# Recognition of Thioredoxin Domain-Containing Protein 17 by a Nanobody

The target was thioredoxin domain-containing protein 17 from Oppiidae.

Target sequence: MKEIIVNNDFQTLLQTIEDISKDKSKSILVLLTGSKDPNGQSWCPDCVRAEPVIHDVLSDKSDDTVLVTTYIDRDPWKKADNSFRTHSQLRAKCVPTLINWQTSNRLEEGQLLDKQLLEMLLEE

Starting nanobody, numbered sequentially along the chain: QVQLAESGGGLVQPGGSLRLSCSASGGSFVPNVMGWYRQAPGKQRELVASINVFRSDLTNYADSVKGRFTISRDNVEKRVYLEMNNLKPEDTAVYYCNARRRDVEYWGQGTQVTVSS

The two are predicted to dock like this:
């Protein structure tokens, strides 16, 4: 699979998704995950636990599968009017959240530790 | 194989509340819909509420329970809950947890809910 990283930038995320969507052969997954400090430490323990499971499941997928990994900063995330929370298709309630963009199906928090749910997200 | 276990049933007075819980264990089956059905003596089993595992905003309720019952799930514990408020005598039934994916379906053993003064 192909991974694209967006660092706490809502407008860049939307533009990235739009650009990938021009190629109808691509499957788009959007990961909303806690950002890391300069030492590589995430503020989100659940995101740390989910990261290896997500990458293990996706690592054997073709490059027609695009993972857009979106790092979210903690302090802006605390606000109820944060754009990741209020956007009609993102509608993020928590991190980590993995969205299948074409189906609108998603997995949240502890669901992302379940490899079978991850495989089903890709099929459904 | 997958086993569904219900808890939280019992005897309650009219206007009271109960919270049912359902957990799944064993096997490798992963449902995409979970829910609650109920069956009163001499009646057919009827849907009470259901929830989509991938879309928690995608819920369905029987008309008789709308506004009184709420289905939810716990993403960490793989549990489904039914919050039952303002209970009425006509809510008296055995409540069954259900988990399904396409044409594969599992049922719990049921938990009795009795609404009586």

Every structure and effect on binding described here was a computed prediction, presumably a reasonable estimate, and none was measured.

## Charged contacts and the CDR2 loop

The first variant, p.Ser56Arg + p.Asp57Asn + p.Arg101Trp, was predicted to impair binding severely, leaving the starting design as the incumbent, or best design so far. In the binder's CDR2, Ser56 had grazed target Lys93 and Asp57 had formed a salt bridge with target Arg91. In CDR3, Arg101 had rested on target Met120 and paired with target Glu123 and Glu124. The variant could not be placed reliably, perhaps because it removed these complementary charges and added a cation near a lysine.

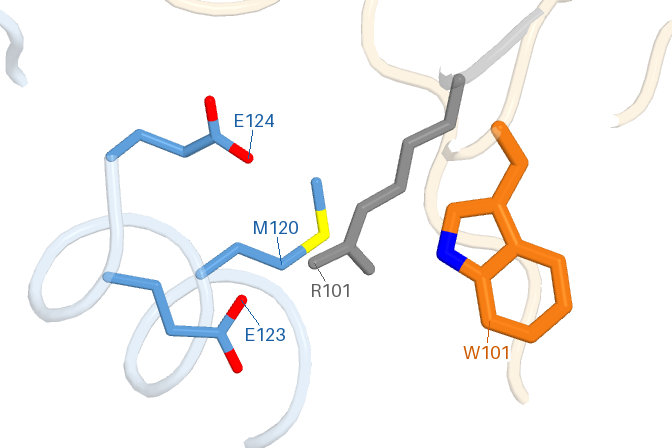
The p.Arg101Trp replacement laid onto the incumbent's pose, with the old side chain gray, the new one orange and target Met120, Glu123 and Glu124 blue. In every panel, a dashed line is a polar contact in that particular model; the text follows the consensus of the predictions, so the two can differ.

With p.Phe54Trp + p.Arg101Glu + p.Arg102Asn, predicted affinity decreased sharply. Binder Phe54, in CDR2, had lain against target Asn105 and Leu107 on a strand and target Leu117, Met120 and Leu121 on a helix, while its backbone hydrogen-bonded to that of target Arg106. Binder Arg102 had only brushed target Glu124. No dependable pose emerged. A glutamate at position 101 would probably repel the target's glutamates, although its effect was not isolated.

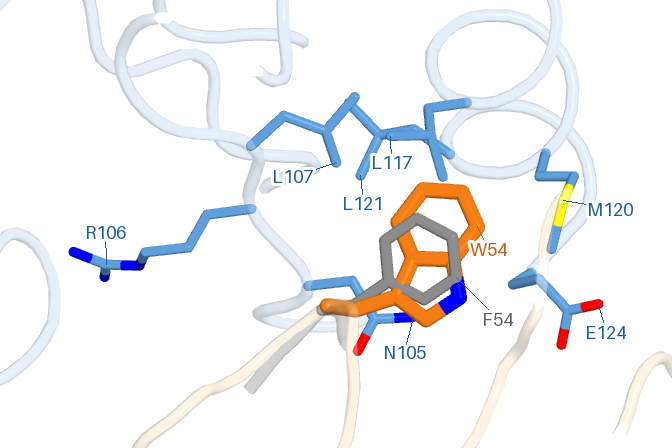
The p.Phe54Trp replacement on the incumbent's pose, among target Asn105, Leu107, Leu117, Met120 and Leu121.

The replacement p.Val53Ile left predicted affinity essentially unchanged and was not retained. Either residue at this CDR2 position hydrogen-bonded to target Gln111 through its backbone, an interaction that an extra side-chain carbon need not disturb. A salt bridge appeared between binder framework Arg73 and target Glu108 without evident net benefit.

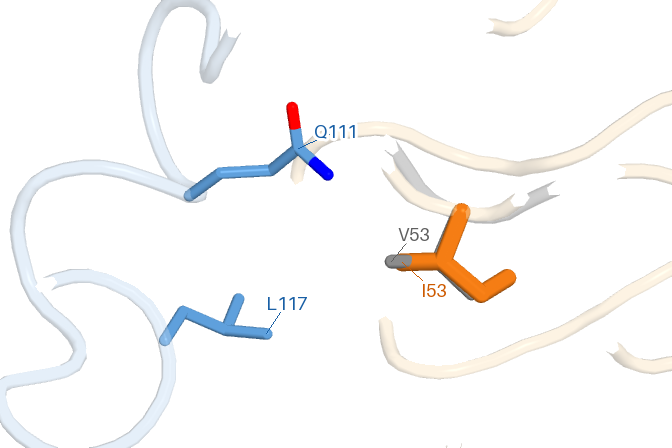
The p.Val53Ile replacement beside target Gln111 and Leu117.

On its own, p.Phe54Ile was predicted to impair binding. Phenylalanine had covered the largely nonpolar patch between the target's strand and helix, whereas the isoleucine variant had no trustworthy placement. Hydrophobicity alone was apparently insufficient. Isoleucine is shorter and branches at the β-carbon, which may have limited its reach or strained the backbone pairing with target Arg106.

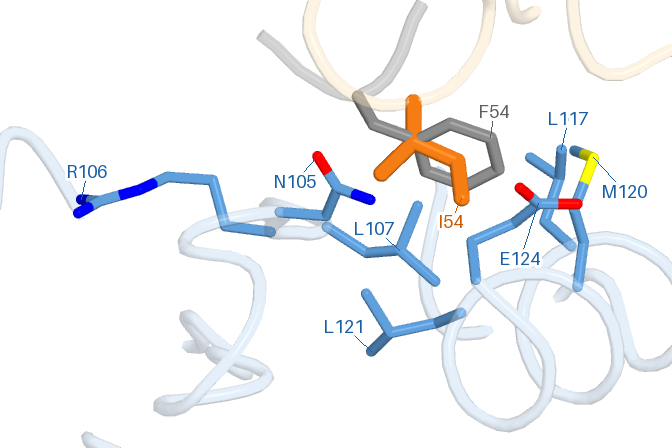
The p.Phe54Ile replacement with target Asn105, Arg106, Leu107, Leu117, Met120 and Leu121.

Combining p.Val30Ser + p.Val53Leu + p.Phe54Trp caused a large decrease in predicted affinity. Binder Val30, in CDR1, had nestled against target Gln116, Leu117 and Met120, sharing the helix with binder Phe54, while binder Val53 bonded to target Gln111. The new contacts were uncertain. Serine offers less nonpolar surface and tryptophan may have been too bulky, but no single replacement could be blamed.

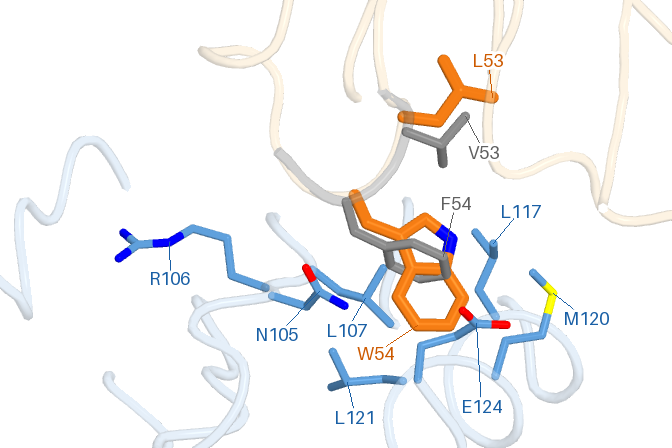
The p.Val53Leu + p.Phe54Trp replacements on the incumbent's pose, near target Arg106, Leu117, Met120 and Leu121.

## CDR3 and the acidic end of the target

The variant p.Pro31Ala + p.Asp57His + p.Arg101Lys was predicted to impair binding greatly, and its position on the target was unresolved. Binder Pro31, in CDR1, had made only glancing contact with target Met120. Histidine removed the negative charge facing target Arg91. Lysine preserved the positive charge facing target Glu123 and Glu124, but lacked the broad guanidinium group with which arginine can span neighboring carboxylates. Either difference could have contributed.

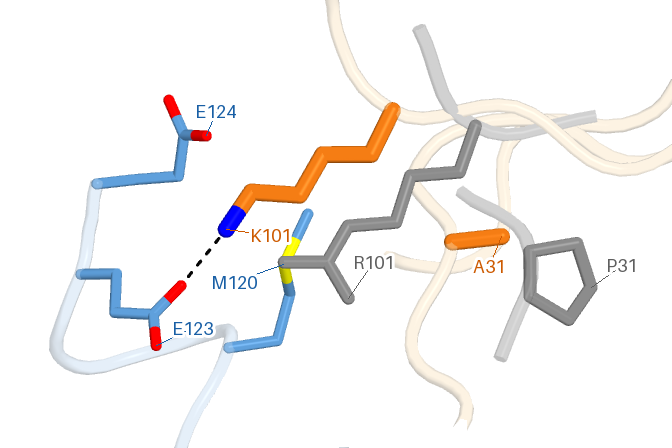
The p.Pro31Ala + p.Arg101Lys replacements with target Met120, Glu123 and Glu124.

When p.Arg101Val was made alone, predicted affinity decreased. Arginine had supplied both a long stem to lie against target Met120 and a charged tip for target Glu123 and Glu124. Short, neutral valine gave no credible pose, suggesting that this site needed length, charge or both.

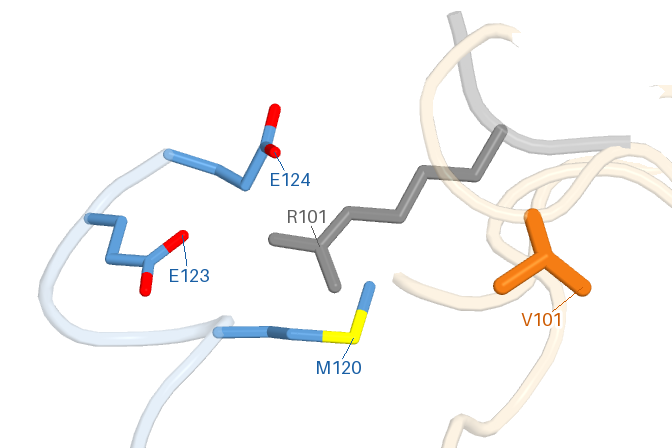
The p.Arg101Val replacement on the incumbent's pose, facing target Met120, Glu123 and Glu124.

## The target strand and its neighboring helix

The pair p.Val30Ile + p.Arg55Ile was predicted to impair binding. Binder Arg55, in CDR2, had lain along target Ser104 and Asn105, close to the like charge of target Arg91. Isoleucine removed that potential repulsion, yet the complex could not be modelled with confidence. Crowding of the target helix by the larger residue at binder position 30 was also possible.

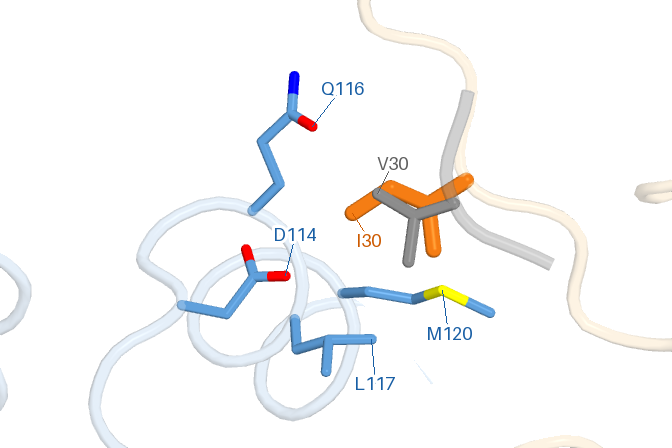
The p.Val30Ile replacement near target Asp114, Gln116, Leu117 and Met120.

With p.Arg55Thr alone, predicted affinity also decreased, and no reliable arrangement was found. The arginine's contact with target Ser104 and Asn105 may have been worth more than any cost of lying near target Arg91.

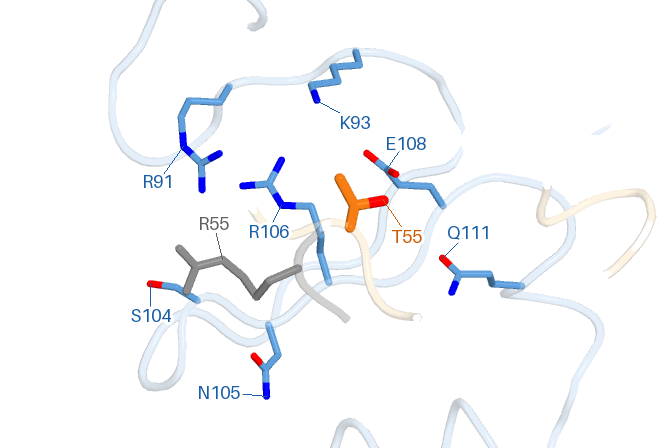
The p.Arg55Thr replacement on the incumbent's pose, with target Arg91, Ser104 and Asn105.

The replacement p.Phe54Met was predicted to improve binding, and this variant became the incumbent. Methionine kept the contacts with target Asn105, Leu107, Met120 and Leu121 and the backbone bond to target Arg106, but gave up target Leu117. Elsewhere, binder Asn32 gained a hydrogen bond to target Glu124, and the backbone of binder Ser28 lost its bond to target Gln116. A flexible, unbranched chain may have fitted the patch more comfortably than a rigid ring or β-branched isoleucine.

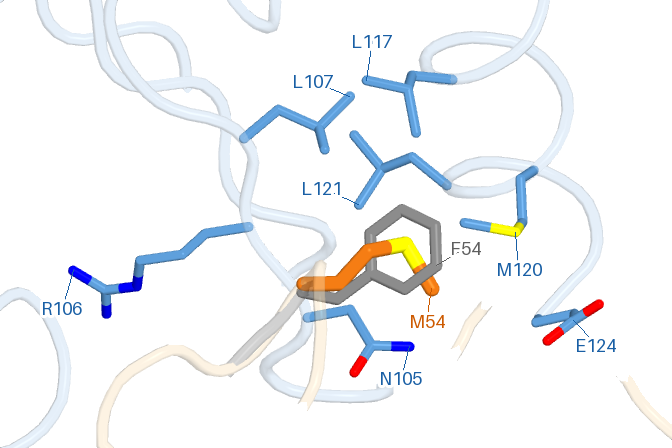
The p.Phe54Met replacement among target Asn105, Arg106, Leu107, Leu117, Met120 and Leu121.

Adding p.Pro31Trp + p.Arg101Met decreased predicted affinity steeply. Methionine could imitate the stem of binder Arg101 but not its salt bridges to target Glu123 and Glu124, while tryptophan put a large ring where proline had just reached target Met120. Without a dependable pose, both remained possible causes.

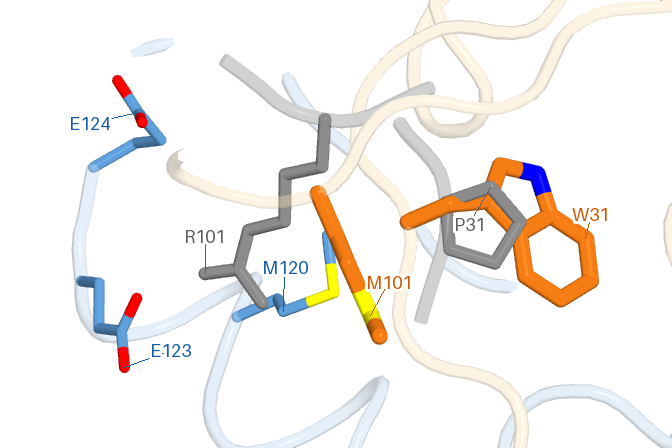
The p.Pro31Trp + p.Arg101Met replacements beside target Met120, Glu123 and Glu124.

For p.Arg55His, the prediction was impaired binding. Histidine avoided the like-charge approach to target Arg91, but lost the packing against target Asn105 and only skimmed target Ser104. Binder Asp57 gained a salt bridge to target Lys93, while binder Asn32 lost its bond to target Glu124. As with threonine, a shorter side chain seemed a poor substitute for arginine's reach.

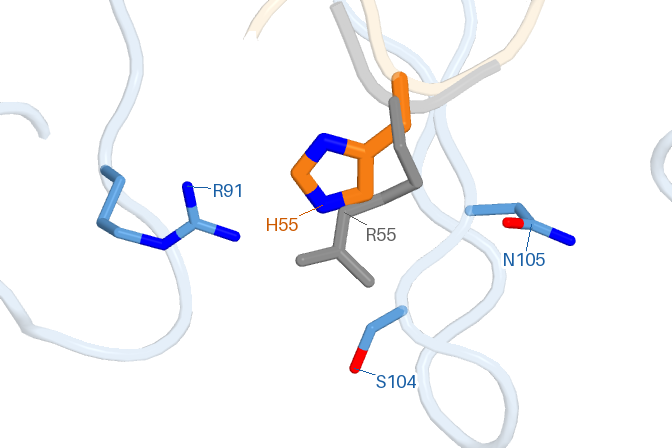
The p.Arg55His replacement with target Arg91, Ser104 and Asn105.

## CDR1 and the CDR2 backbone

The CDR1 variant p.Phe29Leu + p.Pro31Arg + p.Asn32Asp was predicted to impair binding severely. Binder Phe29 and Pro31 had been marginal neighbors of target Gln116 and Met120, respectively, and binder Asn32 had hydrogen-bonded to target Glu124. Aspartate exchanged that donor for a negative charge, a plausible source of repulsion, although the resulting geometry was uncertain.

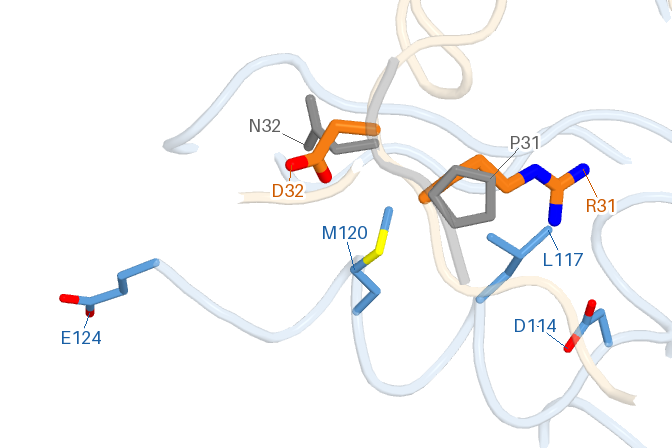
The p.Pro31Arg + p.Asn32Asp replacements near target Asp114, Leu117, Met120 and Glu124.

After p.Pro31Asn + p.Asn32Gly + p.Asp57Tyr, predicted affinity was far lower, and the binder had no convincing placement. Glycine removed the side chain bonded to target Glu124, but in the incumbent Pro31 and Asp57 had scarcely met target Met120 and Arg91. These contacts did not readily explain so large a loss. Removing a proline and introducing a glycine might have loosened CDR1.

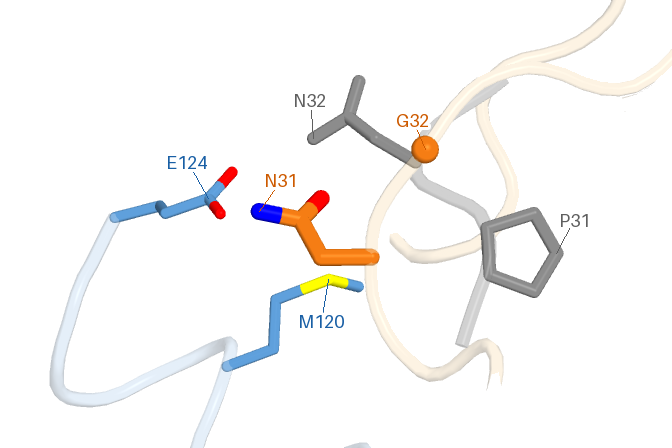
The p.Pro31Asn + p.Asn32Gly replacements on the incumbent's pose, beside target Met120 and Glu124.

With p.Asn32Ser + p.Ser56Gly, predicted affinity increased, and both replacements were carried forward. Binder Ser32 gave up the bond to target Glu124 and lightly touched target Met120. Whereas binder Ser56 had grazed target Glu108, Gly56 formed a backbone-to-backbone hydrogen bond with target Arg106. Glycine permits backbone angles that other residues disfavor and may have let CDR2 settle along the strand, though neither replacement was tested alone.

Neighboring contacts shifted too. Binder Val53 and Met54 now met target Leu117, and Met54 left target Leu121. Binder Arg55 bonded to the backbone of target Ser104 and moved away from target Arg91 and Asn105.

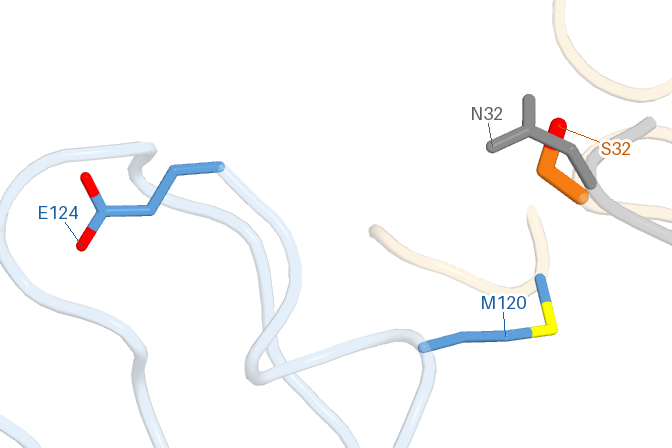
The p.Asn32Ser replacement with target Met120 and Glu124.

The pair p.Asp57Ser + p.Arg101Ile was predicted to impair binding greatly. In the new incumbent, Asp57 hydrogen-bonded to target Gln111, while Arg101 lay on target Met120 and paired with target Glu123. The variant's contacts could not be established, but isoleucine cannot form a salt bridge, and serine may have been too short to reach the glutamine.

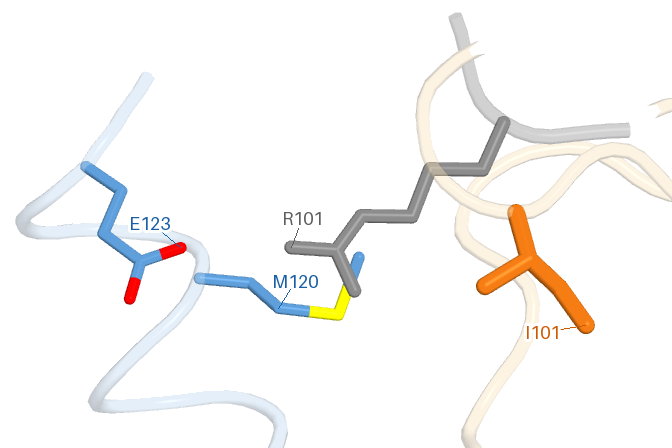
The p.Arg101Ile replacement facing target Met120 and Glu123.

Introducing p.Gly56Ala + p.Asp57Gly brought a large decrease in predicted affinity. Binder Ala56 leaned against target Arg106 without the backbone bond that glycine had made, and binder Gly57 lost the bond to target Gln111 and found no stable partner. Binder Met54 regained target Leu121, while binder Val53 lost target Leu117. The new packing apparently could not compensate for the missing hydrogen bonds.

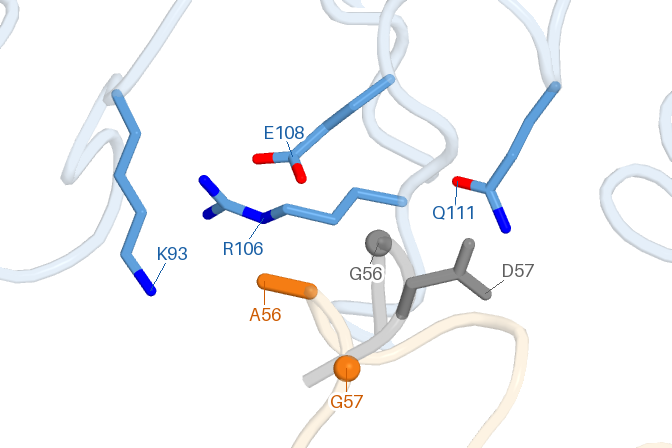
The p.Gly56Ala + p.Asp57Gly replacements near target Lys93, Arg106, Glu108 and Gln111.

## The nonpolar face of the helix

The variant p.Ser28Leu + p.Val53Ile + p.Met54Leu was predicted to improve binding greatly and became the incumbent. In CDR1, Leu28 only brushed target Gln116, as serine had. Binder Ile53 preserved the backbone bond to target Gln111 and the contact with target Leu117. Binder Leu54 kept its backbone bond to target Arg106 and its packing against target Asn105 and Met120, but exchanged target Leu107 and Leu117 for Leu121 and Glu124.

Binder Ser32, Asp57 and Arg101 also settled against target Met120, Gln111 and Glu124, respectively, while binder Arg55 lost its packing against target Ser104. Leucine branches farther from the backbone than isoleucine and may have suited position 54 for that reason. The gain nevertheless belonged to the combination, since only p.Val53Ile had been tried alone, with a neutral result in an earlier background.

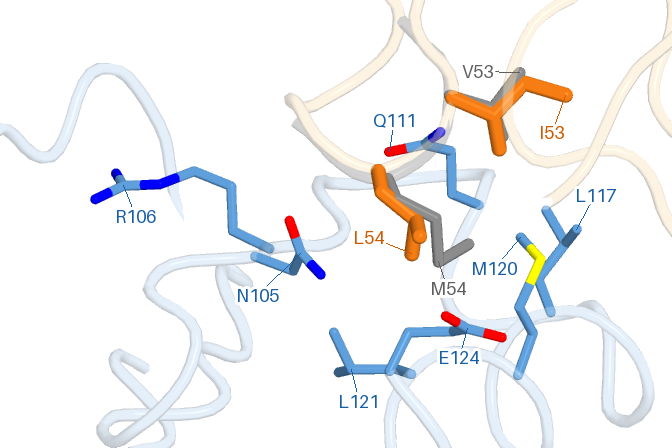
The p.Val53Ile + p.Met54Leu replacements among target Asn105, Arg106, Gln111, Leu117, Met120, Leu121 and Glu124.

## The assembled interface

The best design overall carried p.Ser28Leu + p.Asn32Ser + p.Val53Ile + p.Phe54Leu + p.Ser56Gly. Its predicted affinity was far higher than that of the starting nanobody, and its interface was modelled with confidence.

Final sequence: QVQLAESGGGLVQPGGSLRLSCSASGGLFVPSVMGWYRQAPGKQRELVASINILRGDLTNYADSVKGRFTISRDNVEKRVYLEMNNLKPEDTAVYYCNARRRDVEYWGQGTQVTVSS

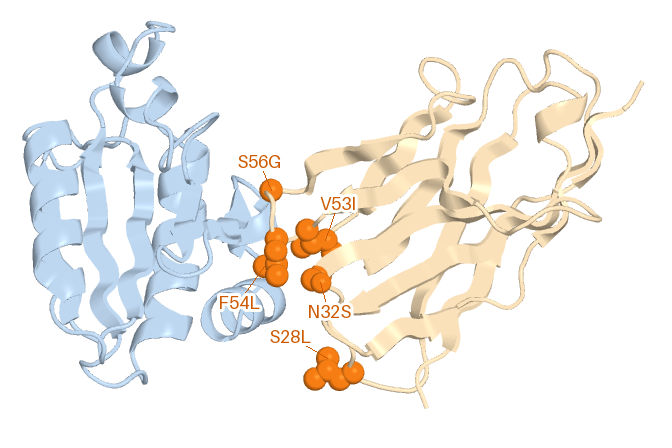
The whole final complex, with the target pale blue, the binder pale orange and side chains that differ from the start shown as orange spheres.

The predictions favored a binder that covered the target helix with modest aliphatic side chains: Val30 against target Gln116 and Met120, valine or isoleucine at 53 against target Leu117, and leucine or methionine at 54 between helix and strand. They also favored backbone pairing with target Arg106 through binder residue 54 and Gly56, accompanied by a small Ser32 against target Met120.

Around this core, the favored design kept Arg55, Asp57 for target Gln111, and Arg101 and Arg102 for target Glu123 and Glu124. Its framework contributed Asn75, bonded to the backbone of target Gly110, and Lys78, paired with target Asp114.

The clearest predicted liabilities, each tested alone, were isoleucine at binder position 54 and shorter substitutes for Arg55 or Arg101. Tryptophan at 54, alanine at 56, acidic residues at 32 or 101, and replacements of Val30, Pro31 or Asp57 also appeared best avoided, although that evidence came only from combined replacements.